The antibody Fv considered here covers a largely helical surface of a bacteriocin immunity protein, where aromatic and aliphatic side chains lie among charged and polar ones.

The target sequence is: MSKTINEQVFEIIDEMYNDLAHKEIDQHIKDILLIAAKHLSTEDMPAQVVAAKTVNGITIWTMNGKNLLGNENAERIRKLMRIARSEGYKWNATGLGSLGVQF

The starting antibody is: VH: QVQLQESGPGLVKPSQTLSLTCSFSGFSQSPSDISMGWIRQPSGKGLEWLAHISRNDLTFYNPSLKSRLTISKDTSKNQVSLKITSVTAADTAVYFCAHDPQGSGYFDYWGQGTLVTVSS VL: DIQMTQSTSSLSASVGDRVTITCRASQSTKRYPNWYQQKPGKAVKLLIYYDDSLQSGVPSRFSGSGSGTDYTLTISSLQQEDFATYFCQQSHITRFTFGQGTKLEIK

Co-folded model of the target and the binder:
Amino acid sequence: MSKTINEQVFEIIDEMYNDLAHKEIDQHIKDILLIAAKHLSTEDMPAQVVAAKTVNGITIWTMNGKNLLGNENAERIRKLMRIARSEGYKWNATGLGSLGVQF
Amino acid sequence: QVQLQESGPGLVKPSQTLSLTCSFSGFSQSPSDISMGWIRQPSGKGLEWLAHISRNDLTFYNPSLKSRLTISKDTSKNQVSLKITSVTAADTAVYFCAHDPQGSGYFDYWGQGTLVTVSS
Amino acid sequence: DIQMTQSTSSLSASVGDRVTITCRASQSTKRYPNWYQQKPGKAVKLLIYYDDSLQSGVPSRFSGSGSGTDYTLTISSLQQEDFATYFCQQSHITRFTFGQGTKLEIK
Repeated sequence: MSKTINEQVFEIIDEMYNDLAHKEIDQHIKDILLIAAKHLSTEDMPAQVVAAKTVNGITIWTMNGKNLLGNENAERIRKLMRIARSEGYKWNATGLGSLGVQF
Repeated sequence: QVQLQESGPGLVKPSQTLSLTCSFSGFSQSPSDISMGWIRQPSGKGLEWLAHISRNDLTFYNPSLKSRLTISKDTSKNQVSLKITSVTAADTAVYFCAHDPQGSGYFDYWGQGTLVTVSS
Repeated sequence: DIQMTQSTSSLSASVGDRVTITCRASQSTKRYPNWYQQKPGKAVKLLIYYDDSLQSGVPSRFSGSGSGTDYTLTISSLQQEDFATYFCQQSHITRFTFGQGTKLEIK
């Protein structure tokens, strides 16, 4: 049985949160992951949109330095970007740098 | 130093709304940055997580009880509150509040609990 | 959601014994559960969090371990003050799930 897109995004968000929870990092990054998890649990936002908004928010708070979160989290961010661009590329084309498309 | 104190009505009649308050103090963090959960324990039984409120006032609920629960935070009073609507005898339990440090997923400090009995 | 099961509701042991308390997750997770101690009339106490980290003030005789879906709390040499009920707990970012508890009683 394959995982839904919602389950795939949730698993990545959960893994990132659990890895970062005990580290000294910017609390705004943890907040972004909680906001993402809320939307995934209530299903009030498509999972590809959640993935995109999460990546955009993290990029801003890390000053586009994703490696500050470690190599495993950099790969998780790349997975989220791939999901955000899957099946929803018409939405995805609206811009990753816009404040209106981030958490 | 850190103190958590639950307060509640002790006795509540069926169908009424149960209101609980957790007063907190002694944290070095701003009250708005405090994350708190509610957990209950029926007599002789295990722990059941009920609700959680994060530093951003994001709320999370146990799905089996979701429609009956409301958690809120009043930073001016250093309080987190839980309401449970339409109570029955199954809601008789000791109710605990517990601190979740920065949403870490564990509860490092717990109150002593307050017994609530639902009875005619 | 991940369900946590402590299939043993009570254990009897003597002071000085090595005791293990087990907890099973309904599916494999990437981290160990948290462990708590509860004594009558006292606040619940965190023992172990994350990857077997001891909470401040918890004696080193307590440890956590496990792999896959099976996890254990070990007390290497049981003391009089260790008779209590022990709970495992797992969190997902939005949910908190406790095992049923294991009561450790004097033999």

The structures are computed, and every statement about binding is a prediction drawn from a modeled interface, with nothing measured. Numbering runs sequentially along each chain. Antibody residues are marked heavy or light, and unmarked residues belong to the target. Each candidate is built from and compared with the current lead, initially the starting antibody.

## Heavy position 58

Heavy Leu58, in CDR-H2, rests against the target's Leu34 and Ile35. What does the substitution L58Y do there?

It is predicted to impair binding severely, and the model finds no reliable docked arrangement. Tyrosine's broad ring and polar tip probably fit this aliphatic patch poorly.

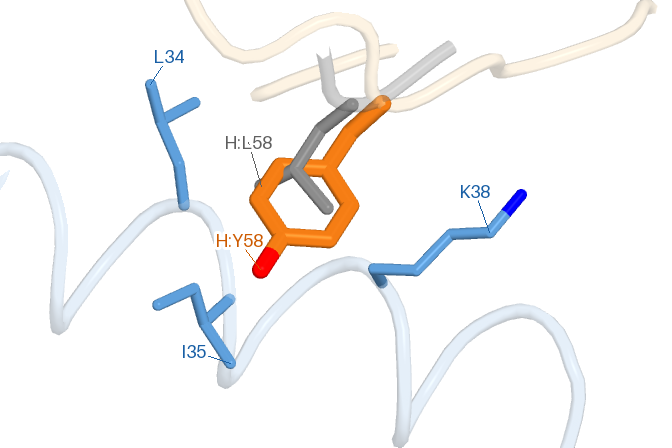
Heavy L58Y is shown with the old side chain in gray, the new one in orange, and target Leu34, Ile35 and Lys38 in blue. The close-ups each come from a single predicted structure, whose polar contacts are dashed; some don't hold up in repeat predictions, and the text doesn't count them.

## Heavy 56 and 59, light 93

Heavy Asn56 hydrogen-bonds to Asp31, and the backbone of heavy Thr59 to Lys38. Light Ile93, in CDR-L3, nestles among Phe10, Tyr17, Leu33, Leu34 and Ala37 while its backbone bonds to Asp14. How do heavy N56Y, heavy T59L and light I93M fare together?

Predicted binding is far weaker. With three substitutions and no trustworthy pose, the cause stays open.

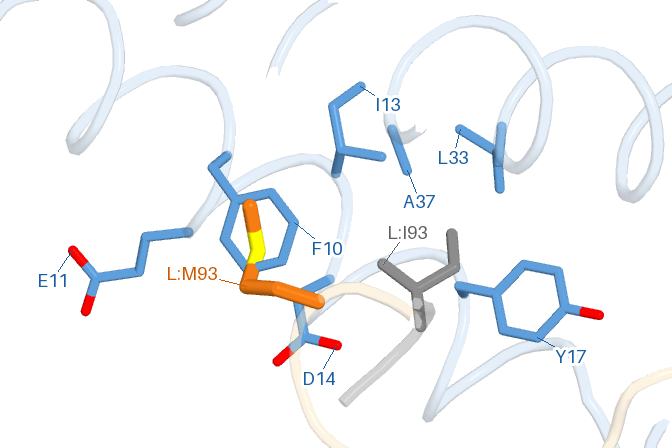
Light I93M, overlaid on the earlier pose, appears near target Phe10, Asp14 and Tyr17.

## Two tyrosines and a glutamine

Heavy Phe60 lies against Lys38, heavy Gln102 in CDR-H3 grazes Tyr17, Gln27 and Lys30, and light Ile93 occupies its hydrophobic patch. What follows from heavy F60Q, heavy Q102Y and light I93Y?

The trio is predicted to destabilize the complex greatly, leaving its geometry uncertain. Tyrosine may be too bulky at light position 93, though either heavy substitution could contribute.

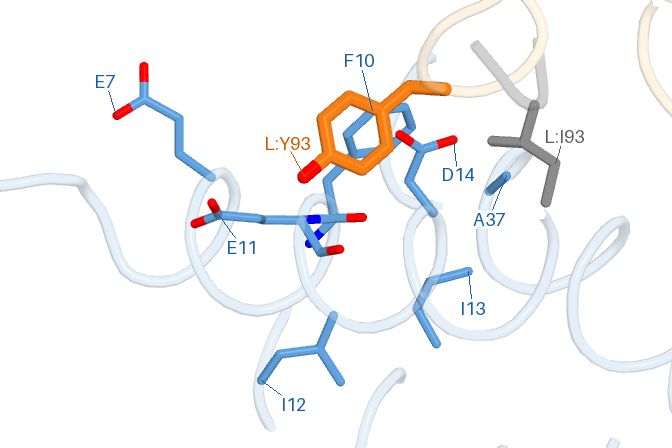
Light I93Y is superimposed on the earlier pose beside target Phe10, Ile13 and Asp14.

## Three neighbors in CDR-L3

On either side of light Ile93, light His92 hydrogen-bonds to Asp14 and light Thr94 brushes Phe10 and Ala37. What if this stretch takes H92A, I93L and T94Y?

Predicted binding is much weaker, and no dependable pose emerges. Changing three adjacent side chains could distort the loop's fit, even though leucine keeps isoleucine's hydrophobic character.

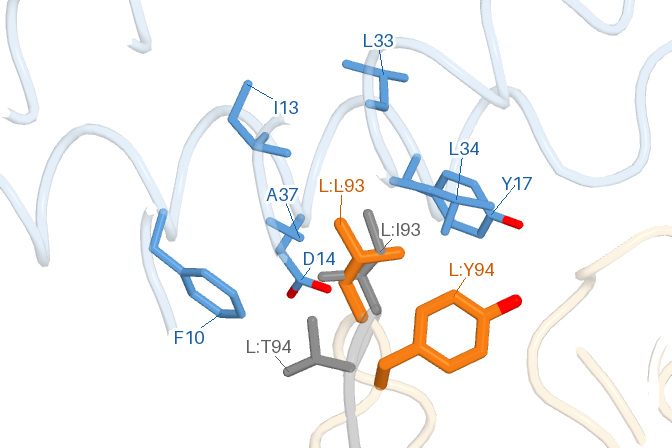
Light I93L and T94Y are drawn with target Phe10, Tyr17 and Ala37.

## Two arginines and an isoleucine

Heavy Arg55 touches Gln27 and forms a salt bridge with Asp31, while light Arg31 hydrogen-bonds to Asn18. Where do heavy R55N and light R31Y lead when light I93V also shortens the side chain facing Phe10?

This candidate is predicted to impair binding sharply and cannot be placed with confidence. Losing a charge pair, a hydrogen bond or hydrophobic bulk could each be responsible.

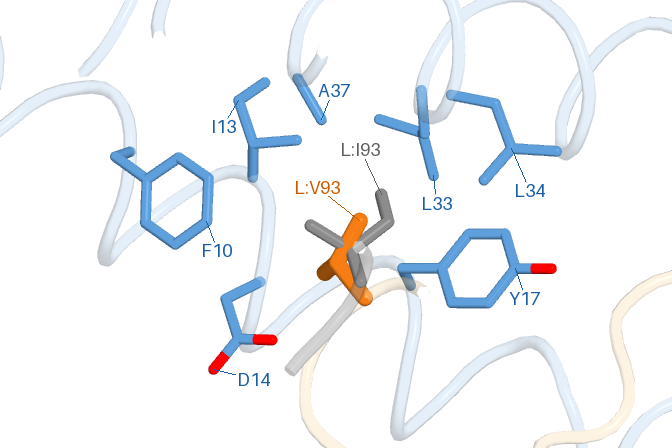
Light I93V appears among target Phe10, Tyr17, Leu33 and Leu34.

## Heavy 54 and 102

Heavy Ser54 scarcely reaches Leu34, and heavy Gln102 only skims Tyr17, Gln27 and Lys30. What should we expect of heavy S54Y with heavy Q102M?

The pair is predicted to improve binding and becomes the current lead. Heavy Tyr54 now presses against Leu34, whereas heavy Met102 makes only glancing contacts. Heavy Phe60 gains Ala37, and heavy Arg55 loses its packing against Asp31. Covering Leu34 with a ring is the likeliest benefit, although the substitutions are not tested separately.

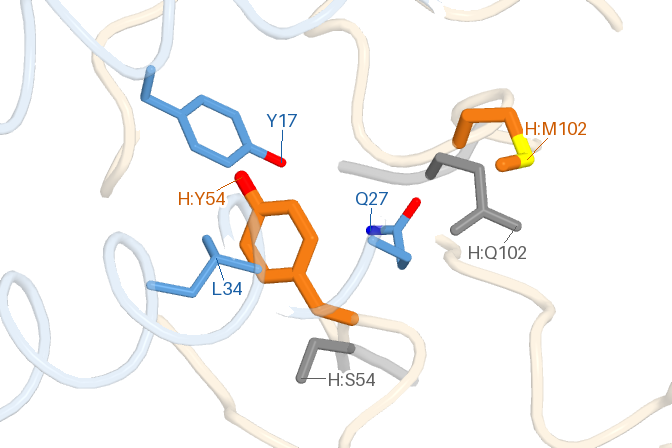
Heavy S54Y and Q102M are shown with target Tyr17, Gln27 and Leu34.

## Light position 50

Light Tyr50, in CDR-L2, leans on His22 in a target loop. Does Y50D, exchanging a ring for a short acid, make a difference?

Predicted binding is about the same, so the current lead keeps tyrosine. Light Asp50 still contacts His22, suggesting that this spot does not require an aromatic partner.

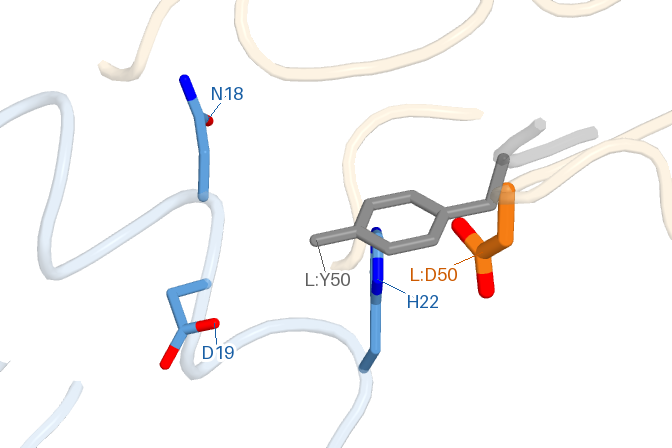
Light Y50D sits beside target Asn18, Asp19 and His22.

## Heavy 56, 58 and 102

In the current lead, heavy Asn56 touches Asp31, heavy Leu58 meets Leu34, Ile35 and Lys38, and heavy Met102 grazes the area around Tyr17. How does the heavy chain respond to N56L, L58I and M102Q?

Together they are predicted to stabilize the complex, and all three carry forward. Heavy Leu56 reaches Ile35 as well as Asp31, heavy Ile58 keeps the same partners, and the restored heavy Gln102 remains peripheral. Heavy Phe60 gains Ser41, while light Ile93 trades Phe10, Leu33 and Leu34 for Ile13. Extra nonpolar cover for Ile35 may help, but no single substitution can claim the gain.

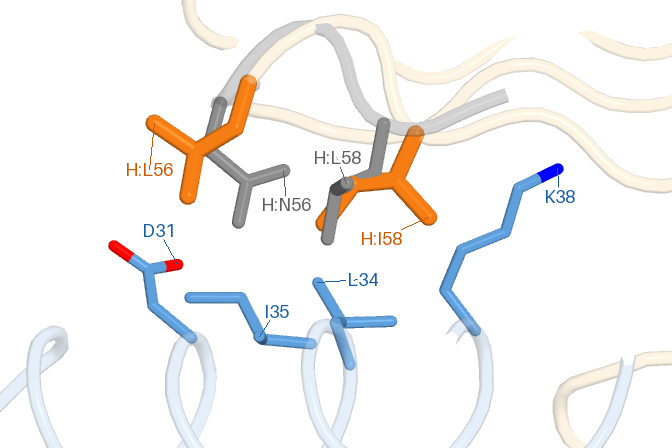
Heavy N56L and L58I face target Asp31, Leu34, Ile35 and Lys38.

## Heavy 54 and 56, light 92

Heavy Tyr54 covers Leu34, heavy Leu56 spans Asp31 and Ile35, and light His92 touches Phe10 and hydrogen-bonds to Asp14. What is the net effect of heavy Y54F, heavy L56N and light H92T?

Predicted binding hardly moves, and the current lead stands. Heavy Phe54 holds Leu34, but heavy Asn56 makes only faint contacts and heavy Ile58 loses Leu34 and Ile35. Light Thr92 touches Phe10 and Asp14, and light Arg31 gains a salt bridge to Asp14. Losses on one chain may offset gains on the other.

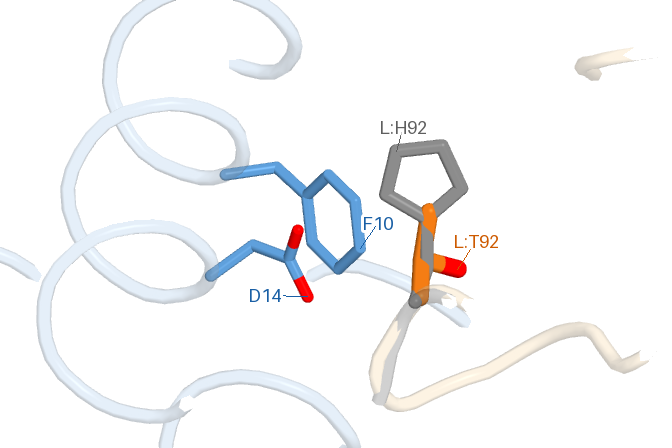
Light H92T is drawn against target Phe10 and Asp14.

## Heavy 55, 60 and 103

Heavy Arg55 pairs with Asp31, heavy Phe60 lies across Ala37, Lys38 and Ser41, and the backbone of heavy Gly103 bonds to Tyr17. What happens with heavy R55N, F60V and G103I?

They are predicted to destabilize the complex markedly, and the pose shifts. Heavy Ile103 reaches Phe10, Tyr17, Leu34 and Ala37 but lacks the backbone bond. Heavy Asn55 offers Asp31 only a hydrogen bond, heavy Val60 just grazes Ser41, and heavy Thr59 loses its bond to Lys38. The new hydrophobic contacts apparently cannot repay these losses.

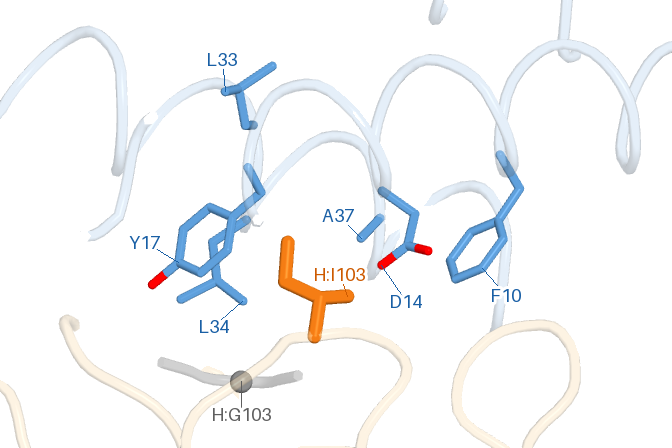
Heavy G103I is shown near target Phe10, Tyr17 and Leu34, with the old binder overlaid on the new pose.

## A proline and an arginine

Heavy Leu56 contacts Asp31 and Ile35, while light Ser91 barely meets Asn18. How do heavy L56P and light S91R affect the complex?

Its predicted stability is essentially unchanged, and neither is kept. Heavy Pro56 contacts Asp31 and Leu34, and light Arg91 still only brushes Asn18. Heavy Thr59 and heavy Ser104 gain hydrogen bonds, while light His92 loses one and some packing rearranges, so the changes plausibly cancel.

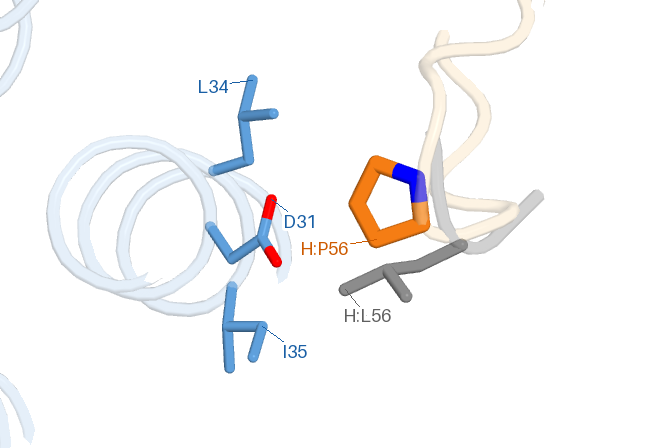
Heavy L56P appears with target Asp31, Leu34 and Ile35.

## Heavy 54 and 55, light 31

Heavy Tyr54 sits on Leu34, heavy Arg55 bridges to Asp31, and light Arg31 bonds to the backbone of Asn18. What comes of heavy Y54L, heavy R55T and light R31L?

Predicted binding is far weaker, with no reliable structure to inspect. Removing two positive charges near an acidic surface is one plausible cause, and losing the ring is another.

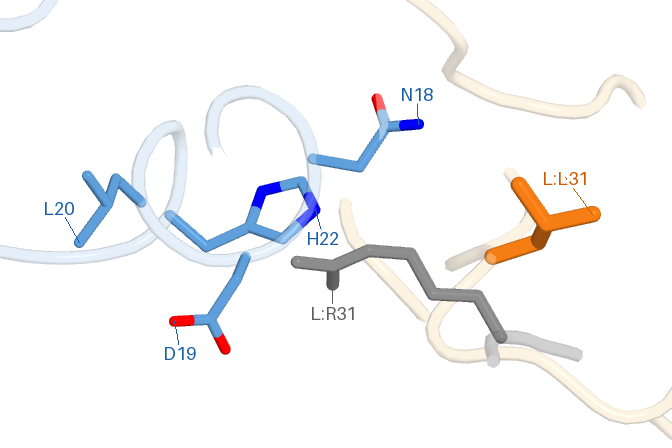
Light R31L is pictured beside target Asn18, Asp19 and His22.

## Heavy 54, 55 and 103

Take heavy Tyr54 on Leu34 and heavy Arg55 on Asp31 again, along with heavy Gly103, bonded to Tyr17. How do heavy Y54T, R55K and G103V compare with the current lead?

The combination is predicted to impair binding greatly. Heavy Lys55 preserves the salt bridge, and heavy Val103 keeps the backbone bond while touching Leu34. Heavy Thr54, however, has no steady partner, and heavy Leu56 loses Ile35. Lost CDR-H2 packing may be to blame, as may strain from replacing a flexible glycine.

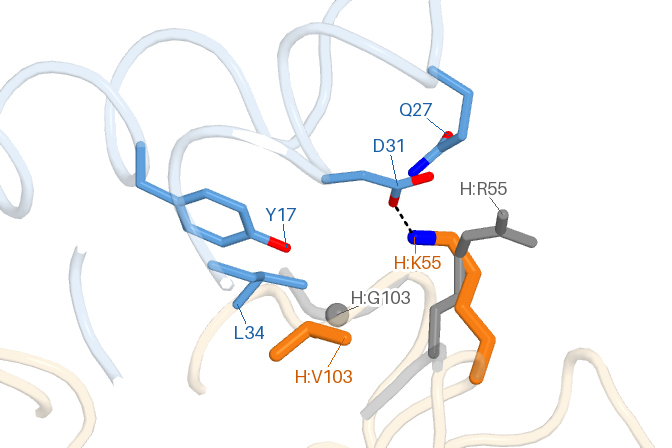
Heavy R55K and G103V are shown with target Tyr17, Gln27, Asp31 and Leu34.

## An amide and two rings

Heavy Arg55, Phe60 and Gly103 engage Asp31, the patch around Lys38, and Tyr17, respectively. What if the heavy substitutions are R55N, F60Y and G103F?

This set is predicted to destabilize the complex severely, and no convincing pose results. Asparagine cannot form the salt bridge, and phenylalanine may crowd the glycine's site. The effect of heavy Tyr60 cannot be separated from these.

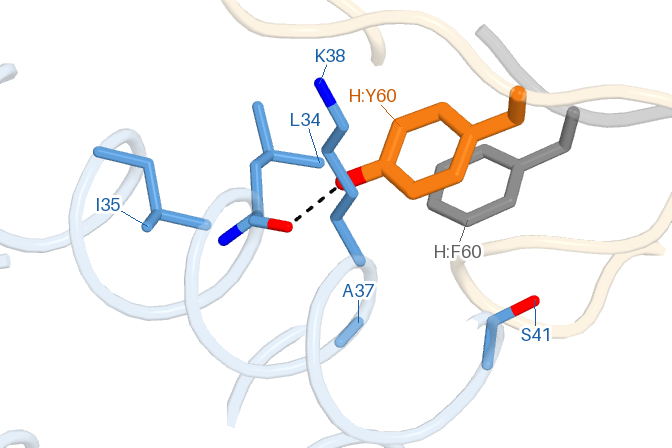
Heavy F60Y lies near target Ala37, Lys38 and Ser41.

## Heavy 54 and 56

Heavy Tyr54 covers Leu34, and heavy Leu56 touches Asp31 and Ile35. What do heavy Y54F and L56N do by themselves?

Predicted binding is weaker, so the current lead remains. Heavy Phe54 retains Leu34, but heavy Asn56 contacts only Asp31, and heavy Phe60 loses Ser41. Uncovering Ile35 is a reasonable explanation, though the missing tyrosine hydroxyl may also matter.

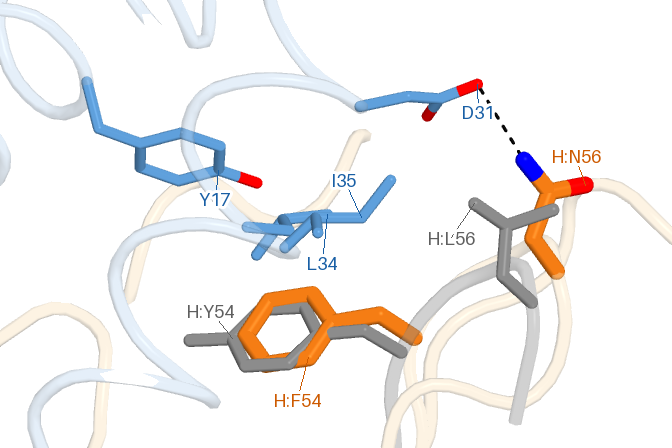
Heavy Y54F and L56N are drawn with target Tyr17, Asp31, Leu34 and Ile35.

## Heavy position 59

Heavy Thr59 hydrogen-bonds to Lys38 through its backbone. What does the much larger side chain of T59W bring?

Predicted binding stays about level, and threonine is retained. Heavy Trp59 keeps the bond and adds packing against Lys38. The position seems to contribute mainly through its backbone, which both residues share.

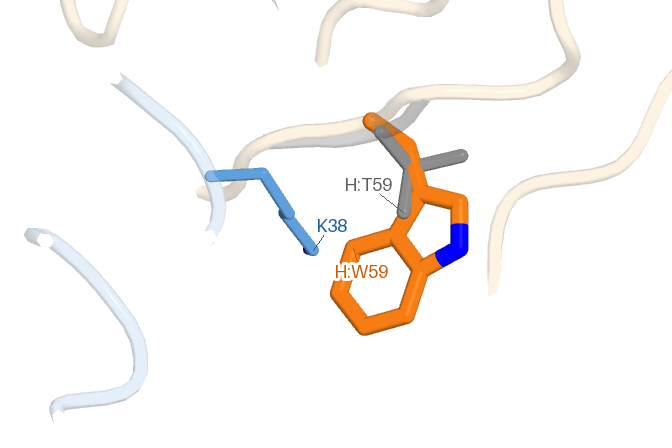
Heavy T59W is shown next to target Lys38.

## Light position 92

Light His92 rests against Phe10 and Asp14, hydrogen-bonding to the latter. What does H92T do alone?

It is predicted to improve binding, and this candidate becomes the current lead. Light Thr92 keeps both neighbors without the hydrogen bond, while light Arg31 gains a salt bridge to Asp14 and a bond to its backbone. The smaller residue probably gives the arginine access. That would also explain why heavy Y54F and L56N break even with this substitution and fall behind without it.

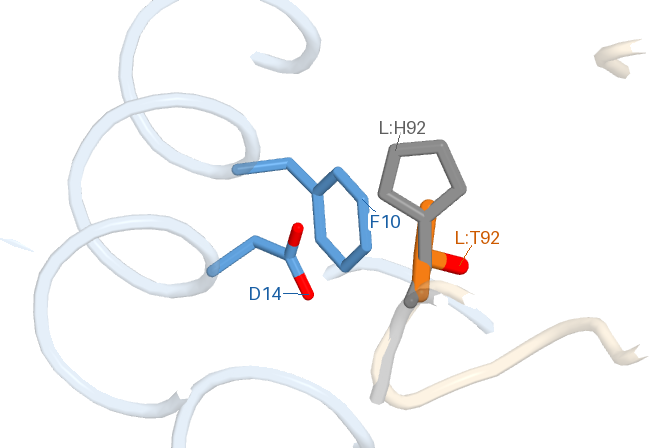
Light H92T appears with target Phe10 and Asp14.

## What this surface favors

The best design overall carries heavy S54Y, N56L and L58I with light H92T, and its predicted binding is far stronger than that of the starting antibody.

Its sequence is: VH: QVQLQESGPGLVKPSQTLSLTCSFSGFSQSPSDISMGWIRQPSGKGLEWLAHIYRLDITFYNPSLKSRLTISKDTSKNQVSLKITSVTAADTAVYFCAHDPQGSGYFDYWGQGTLVTVSS VL: DIQMTQSTSSLSASVGDRVTITCRASQSTKRYPNWYQQKPGKAVKLLIYYDDSLQSGVPSRFSGSGSGTDYTLTISSLQQEDFATYFCQQSTITRFTFGQGTKLEIK

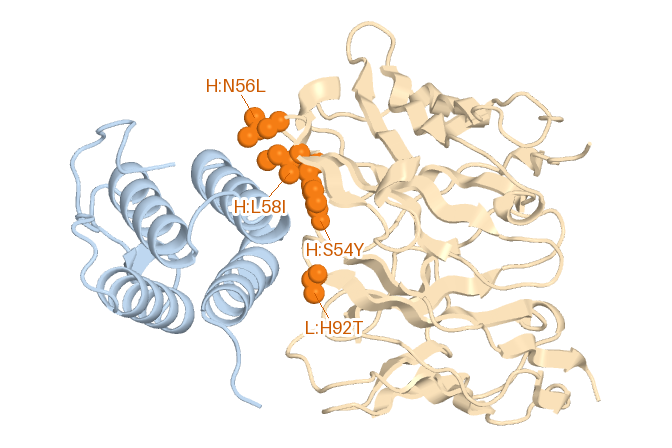
The whole final complex shows the target in pale blue and the binder in pale orange, with side chains that differ from the start as orange spheres.

The predictions favor a CDR-H2 that covers target Leu34 and Ile35, with a ring at heavy 54, a nonpolar residue at heavy 56 and a branched aliphatic one at heavy 58. Heavy Phe60 extends that cover toward Ser41. They also favor positive charges opposite the target's acids, with heavy Arg55 at Asp31 and light Arg31 at Asp14, helped by a compact threonine at light 92. Backbone hydrogen bonds from heavy Thr59, heavy Gly103 and light Ile93 complete the modeled interface, while light 50 and heavy 59 each tolerate a very different side chain.

The clearest thing to avoid is tyrosine at heavy 58. It also seems prudent to keep heavy Arg55, heavy Gly103, light Arg31 and light Ile93: every candidate replacing one has much weaker predicted binding, although each is changed only alongside other residues.